The target is the mannose-1-phosphate guanyltransferase C-terminal domain-containing protein from Rhabditida.

Target sequence: MAECNNLFAFVLSGFWMDVGQPKDFLKGISLFLEHKRRTDPSFLSKGDSIHGNVLIDATASIGSNCRIGPNVVIGPRVRIEDGVCLRQCTILSDSIVRTHSWINQTIVGRKCSIGRWVRIENNCVIGDDVVVSDELYLNGAQVLPHKSISSNVPEPHIIM

Starting minibinder: ASIEELELIFDVVNFSILIRAYRRPGLRPTERRRLLRRLRELVKSVRNKELYRKFRSFLKKEIA

Co-folded model of the target and the binder:
């Protein structure tokens, strides 16, 4: 119980740098959702496209033929278009993930636009207000806010 | 933990990425100025007052 909150409890303490890694954020999410599954399962989202522990804000919209979960959080006013696959990821407020994209082990920031047929995996961090063009592959990309990505990131790299 | 708390933690993740980039050896002066501008913009965008003060204090020490 206490462990599922340790990441969140330490954010305001001043040693946050070591717990700010994307894998720690995503692990914290999975622990939090499992805690809710055990203590307050009505908190978690349900639906035909949902697999395992998932939390989708009521204002978000999900297209048809999606696969969402496990360990996915979808924030307010997010749009997930048809045929999208989301696993082990968090999509923050006001972002759109376009048709047939596949996102795994990733944090997508606020107000992002993820193109169609995009594949994002391996602990990516997509900063706020980022645009990812159609048909790209991002592997371990740490993308700073306000960037437009128009080419693949085939191996882990910080995009400034 | 709420979605708002997750967005606070995401602010920490973004700040950490920028700080690591700022600390890279061999930065050109233009790259350093650009990174510092982005760091200042991120700090100003933080809505949580306690996190804002921690980021501001950390950044002041980092650039001193």
């Amino acid at each position: 119980m206490a462990e599922c909150n340790n990441l969140f409890a330490f954010v305001l303490s001043g040693f946050w740098m070591d717990v700010g890694q994307p894998k720690d954020f995503l692990k914290g999410i999975s622990l939090f959702l499992e805690h809710k599954r055990r203590t307050d399962p009505s908190f978690l989202s349900k639906g035909d496209s949902i697999h395992g522990n998932v939390l989708i804000d009521a204002t978000a919209s999900i297209g048809s033929n999606c696969r969402i979960g496990p360990n996915v959080v979808i924030g307010p006013r997010v749009r997930i278009e048809d045929g999208v696959c989301l696993r082990q990821c968090t999509i923050l407020s006001d972002s759109i993930v376009r048709t047939h994209s596949w996102i795994n082990q990733t944090i997508v920031g606020r107000k992002c636009s993820i193109g169609r047929w995009v594949r994002i995996e391996n602990n990516c961090v997509i900063g706020d207000d980022v645009v990812v063009s159609d048909e790209l592959y991002l592997n371990g990309a740490q993308v700073l806010p306000h960037k437009s990505i128009s080419s693949n990131v085939p191996e882990p790299h910080i995009i400034m | 933990a709420s979605i708002e708390e997750l967005e606070l933690i995401f602010d920490v993740v973004n700040f950490s990425i920028l700080i690591r980039a700022y600390r890279r050896p061999g930065l050109r002066p233009t790259e350093r100025r650009r990174l510092l501008r982005r760091l200042r913009e991120l700090v100003k965008s933080v809505r949580n007052k306690e996190l804002y003060r921690k980021f501001r204090s950390f950044l002041k020490k980092e650039i001193a």

All structures and binding changes described here were predicted by computation, and none was measured.

The first candidate carried E7W in the binder's first helix, where Glu7 lay against the target's Leu92 and Arg110 and hydrogen-bonded to its Ser93. In this variant, the predicted interaction with the target was weakened, and the starting design remained the running best. The tryptophan could not be placed reliably, so its contacts are unknown; its bulky ring may have been too large for the site.

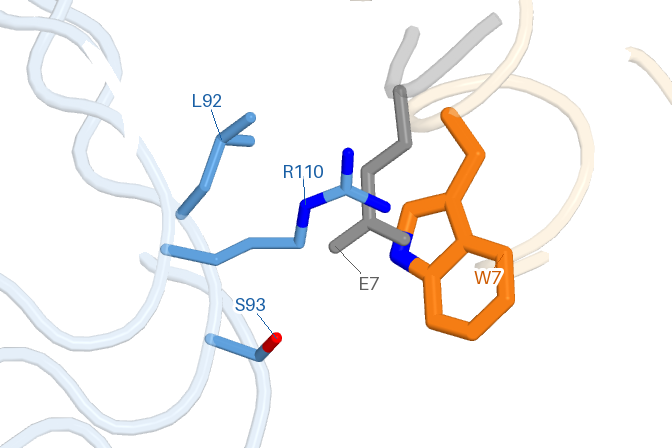
E7W beside the target's Leu92, Ser93 and Arg110, with the old side chain in gray, the new one in orange and target residues in blue. Only one of the repeated predictions is pictured each time, with dashes for its possible hydrogen bonds; the text follows the consensus of the predictions, so the two can differ.

Next came I3Y/N14M, both in the first helix. Ile3 rested on the target's Pro76, while Asn14 only grazed its Val125 and Gly127. The pair appeared highly favorable to predicted binding and became the running best. Tyr3 spread across the target's Leu55, Asp57, Val73, Gly75 and Pro76 and hydrogen-bonded to the backbone of Asp57 and Ile74, while Met14 settled on its Pro145. Both plausibly buried more nonpolar surface, but neither was tried alone, so the credit cannot be divided.

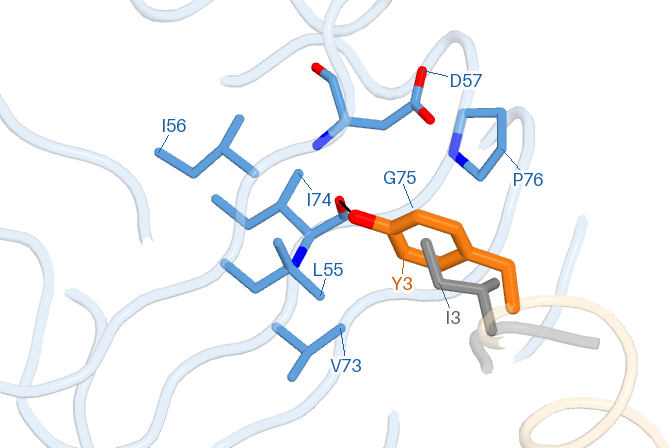
I3Y with the target's Leu55, Asp57, Val73, Ile74, Gly75 and Pro76.

V12W enlarged a first-helix residue that touched the target's Val11. The predicted call was no real effect on binding, and the running best stood. Trp12 merely brushed the target's Gly20, suggesting that the large ring found no pocket to fill.

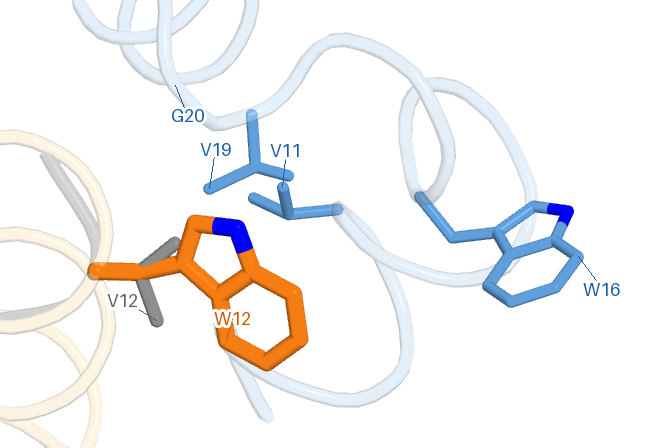
V12W near the target's Val11, Trp16, Val19 and Gly20.

E7D shortened Glu7, which in the running best added a salt bridge with the target's Arg110 to its earlier contacts. Against that design, predicted binding was equivalent, and the mutation was not kept. Asp7 retained the salt bridge but gave up the packing and the hydrogen bond to the target's Ser93, so glutamate's extra reach seemed dispensable.

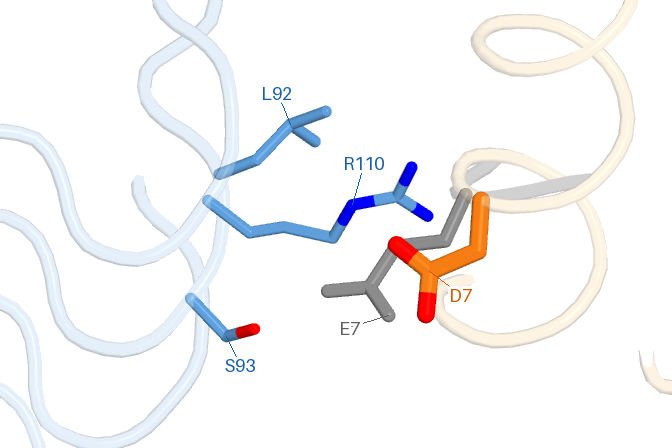
E7D beside the target's Leu92, Ser93 and Arg110.

In the third helix, K54H replaced a lysine that leaned on the target's Leu12 and hydrogen-bonded to its backbone. The modelled interaction was preserved, and Lys54 stayed. His54 still touched Leu12 but made no hydrogen bond, which suggested that this bond contributed little, or that small packing gains elsewhere made up for it.

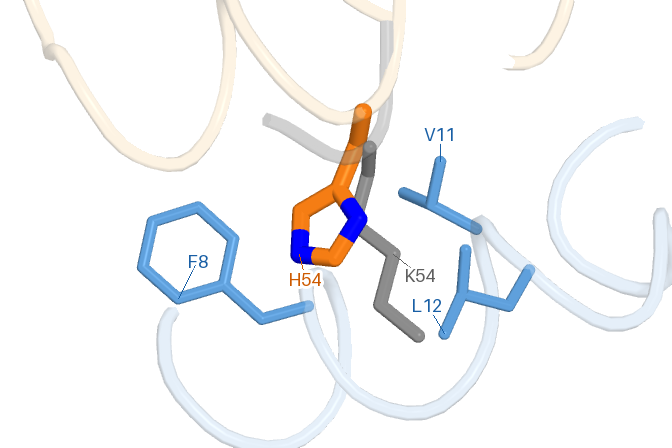
K54H near the target's Phe8, Val11 and Leu12.

F10L altered a first-helix ring that sat on the target's Leu92, Ile107, Gly109 and Val125. Placed in the running best, it seemed inconsequential for predicted binding and was set aside. Leu10 held on to Leu92 and Ile107 only. A smaller hydrophobic side chain apparently covered enough of this nonpolar patch.

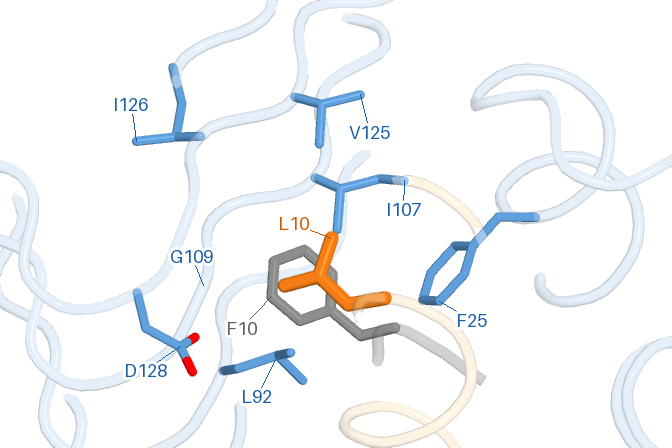
F10L among the target's Phe25, Leu92, Ile107, Gly109 and Val125.

V12S put a small polar residue in place of Val12, the binder's contact with the target's Val11. The prediction was unchanged binding, so valine remained. Ser12 made no lasting contact, and the binder's Ile9 picked up Val11. With both tryptophan and serine tolerated, position 12 probably carried little of the interface.

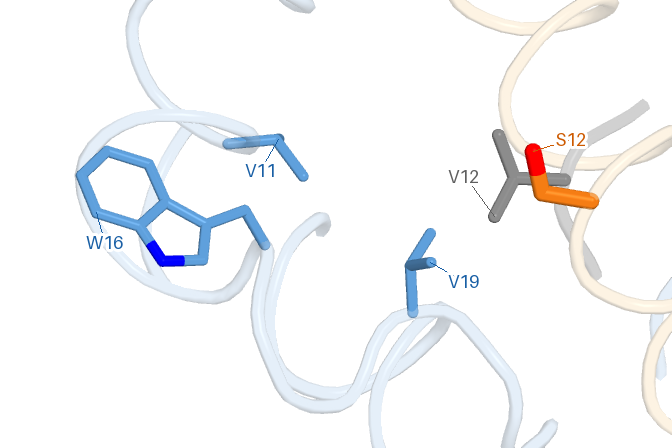
V12S near the target's Val11, Trp16 and Val19.

Y3F removed the hydroxyl from Tyr3, which covered the target surface from Leu55 to Pro76 and hydrogen-bonded to the backbone of Asp57 and Ile74. Compared with the running best, computed binding was about equal, and tyrosine was retained. Phe3 covered the same surface and also lay against the target's Ile74, without the hydrogen bonds. Ring packing therefore seemed to matter more here than the hydroxyl.

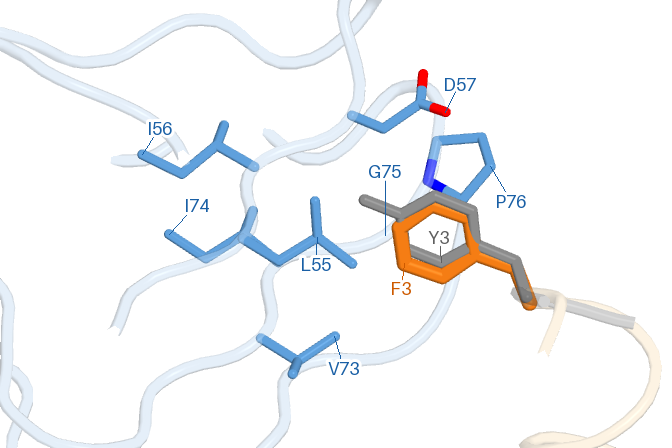
Y3F with the target's Leu55, Asp57, Val73, Ile74, Gly75 and Pro76.

D11Q neutralized Asp11, a first-helix residue salt-bridged to the target's Arg110. In this variant, the predicted interaction held steady, and the running best did not change. Gln11 found no stable partner, and the binder's Glu7 lost its own salt bridge to Arg110. These charge pairs may have been worth little, as is common where water competes for them.

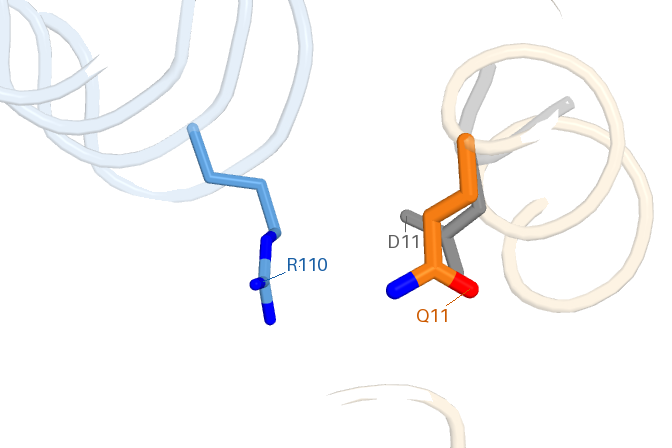
D11Q beside the target's Arg110.

L6I swapped in an isomer for Leu6, which nestled against the target's Phe25, Ile29 and Leu92 from the first helix. It proved favorable to predicted binding and joined I3Y/N14M in the running best. Ile6 kept Phe25 and Ile29 but left Leu92, and the binder's Tyr3 lost its hydrogen bond to the target's Ile74. The contacts did not explain the gain, though branching closer to the backbone may have given a better fit.

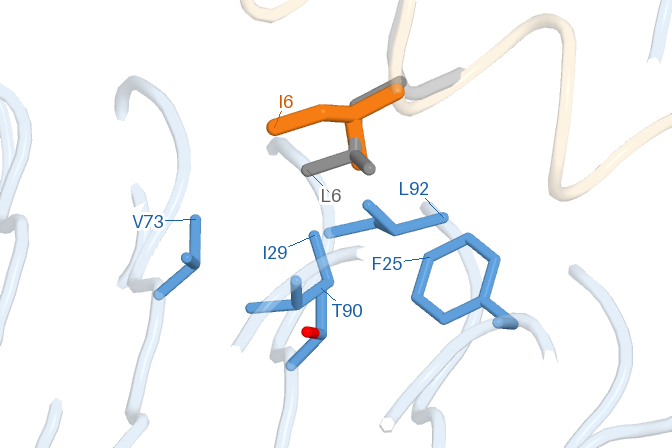
L6I among the target's Phe25, Ile29, Val73, Thr90 and Leu92.

E7N took the charge from Glu7, still engaged with the target's Leu92, Ser93 and Arg110. The predicted call was no difference in binding, and the mutation was dropped. Asn7 made just a hydrogen bond to Arg110, so a negative charge did not appear to be required at this position.

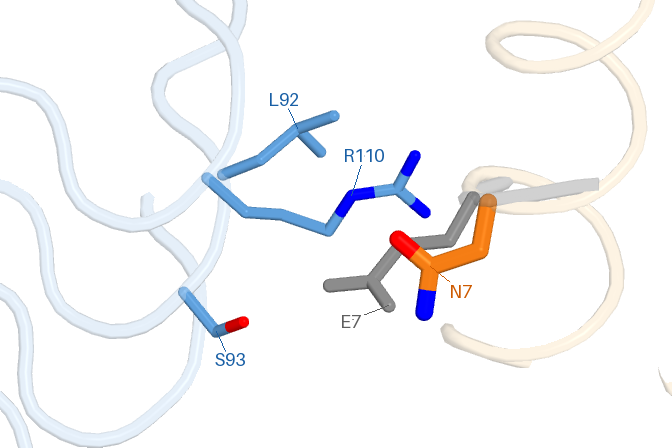
E7N beside the target's Leu92, Ser93 and Arg110.

E7P replaced the same glutamate, with its packing, hydrogen bond and salt bridge, by proline. Against the running best, predicted binding was comparable, and Glu7 stayed. Pro7 hydrogen-bonded to the target's Arg110 through its backbone. Proline often disrupts helices, but may have been tolerated this near the start of one. Since aspartate, asparagine and proline all served and tryptophan did not, size seemed to be the main constraint.

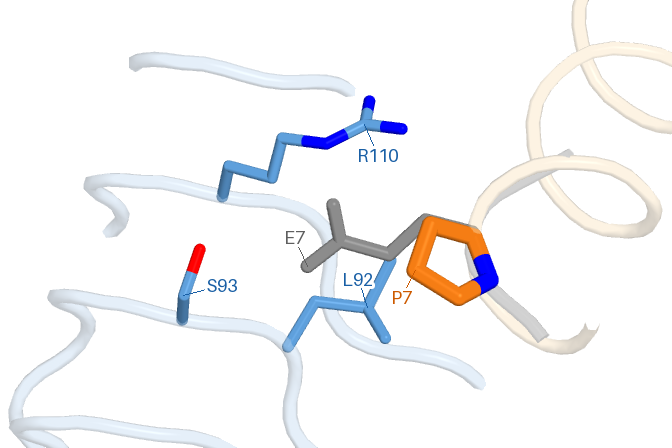
E7P beside the target's Leu92, Ser93 and Arg110.

I9L changed the branching of Ile9, a first-helix residue resting on the target's Phe25. The computed interaction was maintained, and the running best stood. Leu9 kept Phe25 and also reached the target's Leu7, suggesting that either aliphatic shape suited this nonpolar surface.

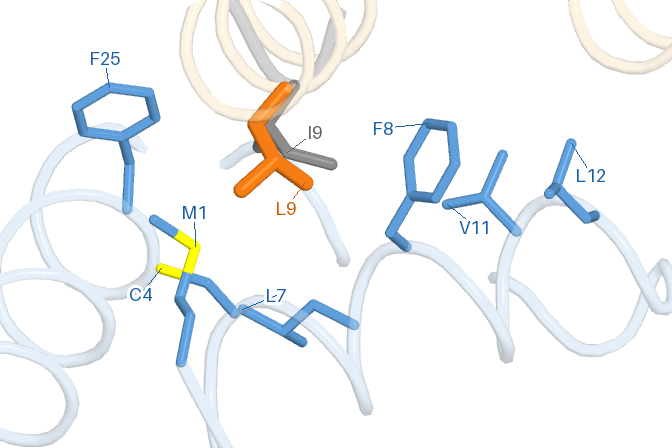
I9L near the target's Leu7, Phe8, Val11, Leu12 and Phe25.

I17K/L51K introduced lysines into the first and third helices. Ile17 lay on the target's Val125 and Gln142, while Leu51 made only glancing contact with its Leu12. The pair appeared highly unfavorable to predicted binding and was discarded. Lys17 hydrogen-bonded to Gln142 but lost the packing, and Lys51 had no consistent contact. The binder shifted on the target, and its Phe58 came off the target's Met17. Charge beside the nonpolar Val125 may have been costly, or losing Leu51 may have disturbed the binder's own packing; the two mutations were not separated.

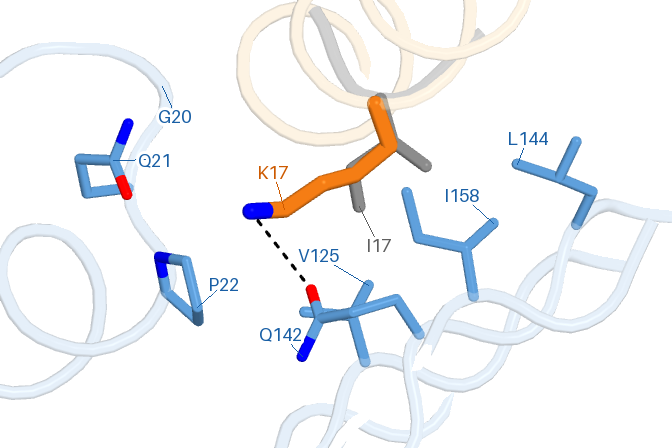
I17K near the target's Val125, Gln142, Leu144 and Ile158.

F15N exchanged a first-helix ring, which lay against the target's Trp16 and Met17, for a small amide. The predicted call was reduced binding, so Phe15 was kept. Asn15 had no steady hold on the target. Aromatic and methionine side chains pack well together, and the loss of that nonpolar contact was the likely cause.

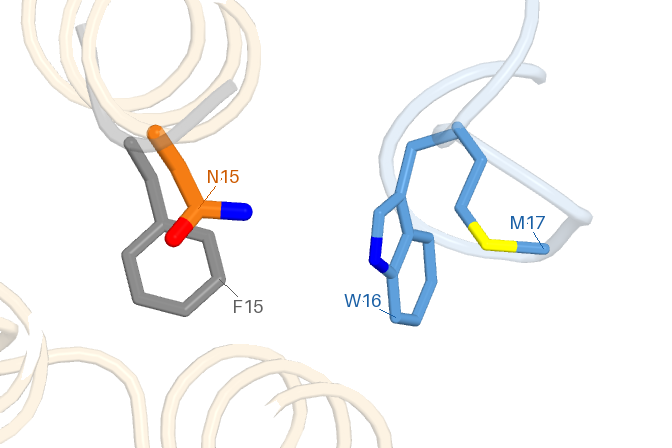
F15N beside the target's Trp16 and Met17.

D11Y placed an aromatic ring where Asp11 formed its salt bridge with the target's Arg110. Compared with the running best, modelled binding was weaker, and the candidate was not carried forward. Tyr11 hydrogen-bonded to Arg110, while the binder's Arg38 left the target's His146 and sat near the like-charged Lys147. Because glutamine had also given up the salt bridge without penalty, the ring's bulk was the likelier problem.

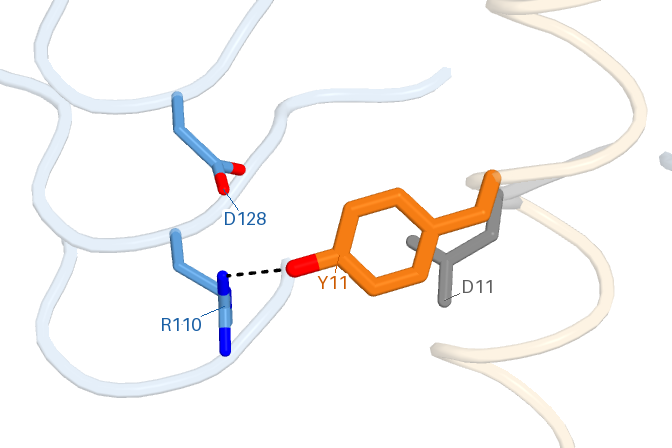
D11Y beside the target's Arg110 and Asp128.

L8H altered Leu8, a first-helix residue with no persistent target contact. In this variant, the predicted interaction was essentially unchanged, and leucine remained. His8 did not engage the target either, as would be expected of a position outside the interface.

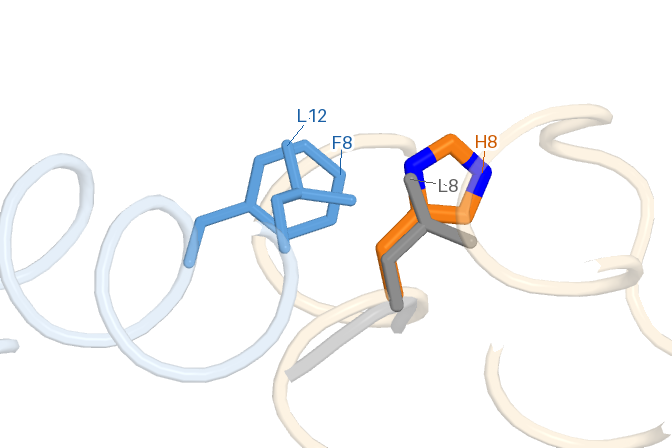
L8H with the target's Phe8 and Leu12.

R24I lay in the loop after the first helix, where Arg24 only skimmed the target's Ile158 and Met160. Placed in the running best, it appeared favorable to predicted binding and was kept. Ile24 packed against Met160, and the binder's Glu5 gained contact with the target's Phe8. A compact hydrophobic side chain probably suited the methionine better than a long, charged one.

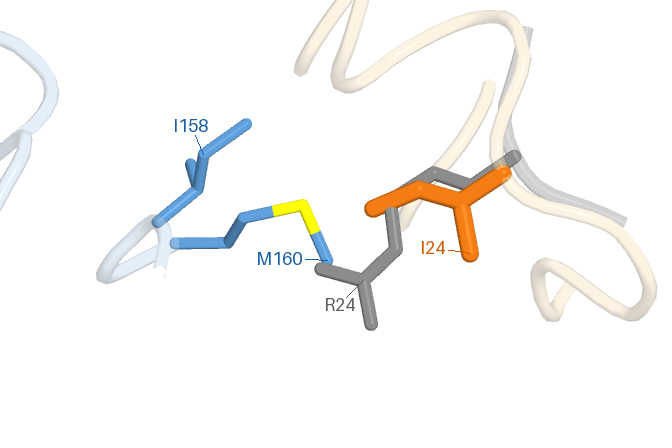
R24I beside the target's Ile158 and Met160.

That candidate was the best overall. It combined I3Y/L6I/N14M/R24I and was predicted to bind far better than the starting design, with a confidently modelled interface.

Final minibinder: ASYEEIELIFDVVMFSILIRAYRIPGLRPTERRRLLRRLRELVKSVRNKELYRKFRSFLKKEIA

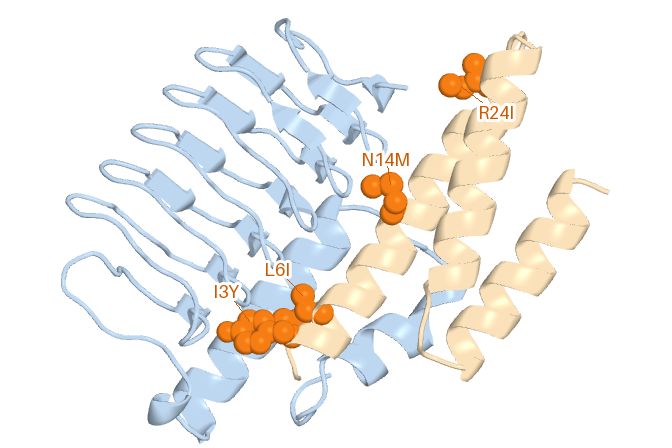
The final complex, with the target in pale blue, the binder in pale orange and the side chains that differ from the start as orange spheres.

For this target, the predictions favored a binder whose first helix laid hydrophobic side chains along an extended, largely nonpolar surface. Position 3 did well with an aromatic ring, tyrosine or phenylalanine, over the target's Leu55, Val73 and Pro76, although its gain was seen only together with Met14 on the target's Pro145. Isoleucine was preferred to leucine at position 6, against the target's Phe25 and Ile29, and to arginine at loop position 24, against its Met160. Phe15, which had lain on the target's Trp16 and Met17, was worth keeping, and Ile17 on its Val125 probably was too. Positions 9 and 10 accepted leucine in place of their original hydrophobic residues.

The polar contacts tested were more forgiving: individual salt bridges to the target's Arg110 and the hydrogen bonds from binder positions 3 and 54 could go without predicted cost. Positions 8 and 12 were also permissive. The predictions argued against bulky aromatics at positions 7 and 11 beside Arg110, a small polar residue at position 15, and lysines at positions 17 and 51 together.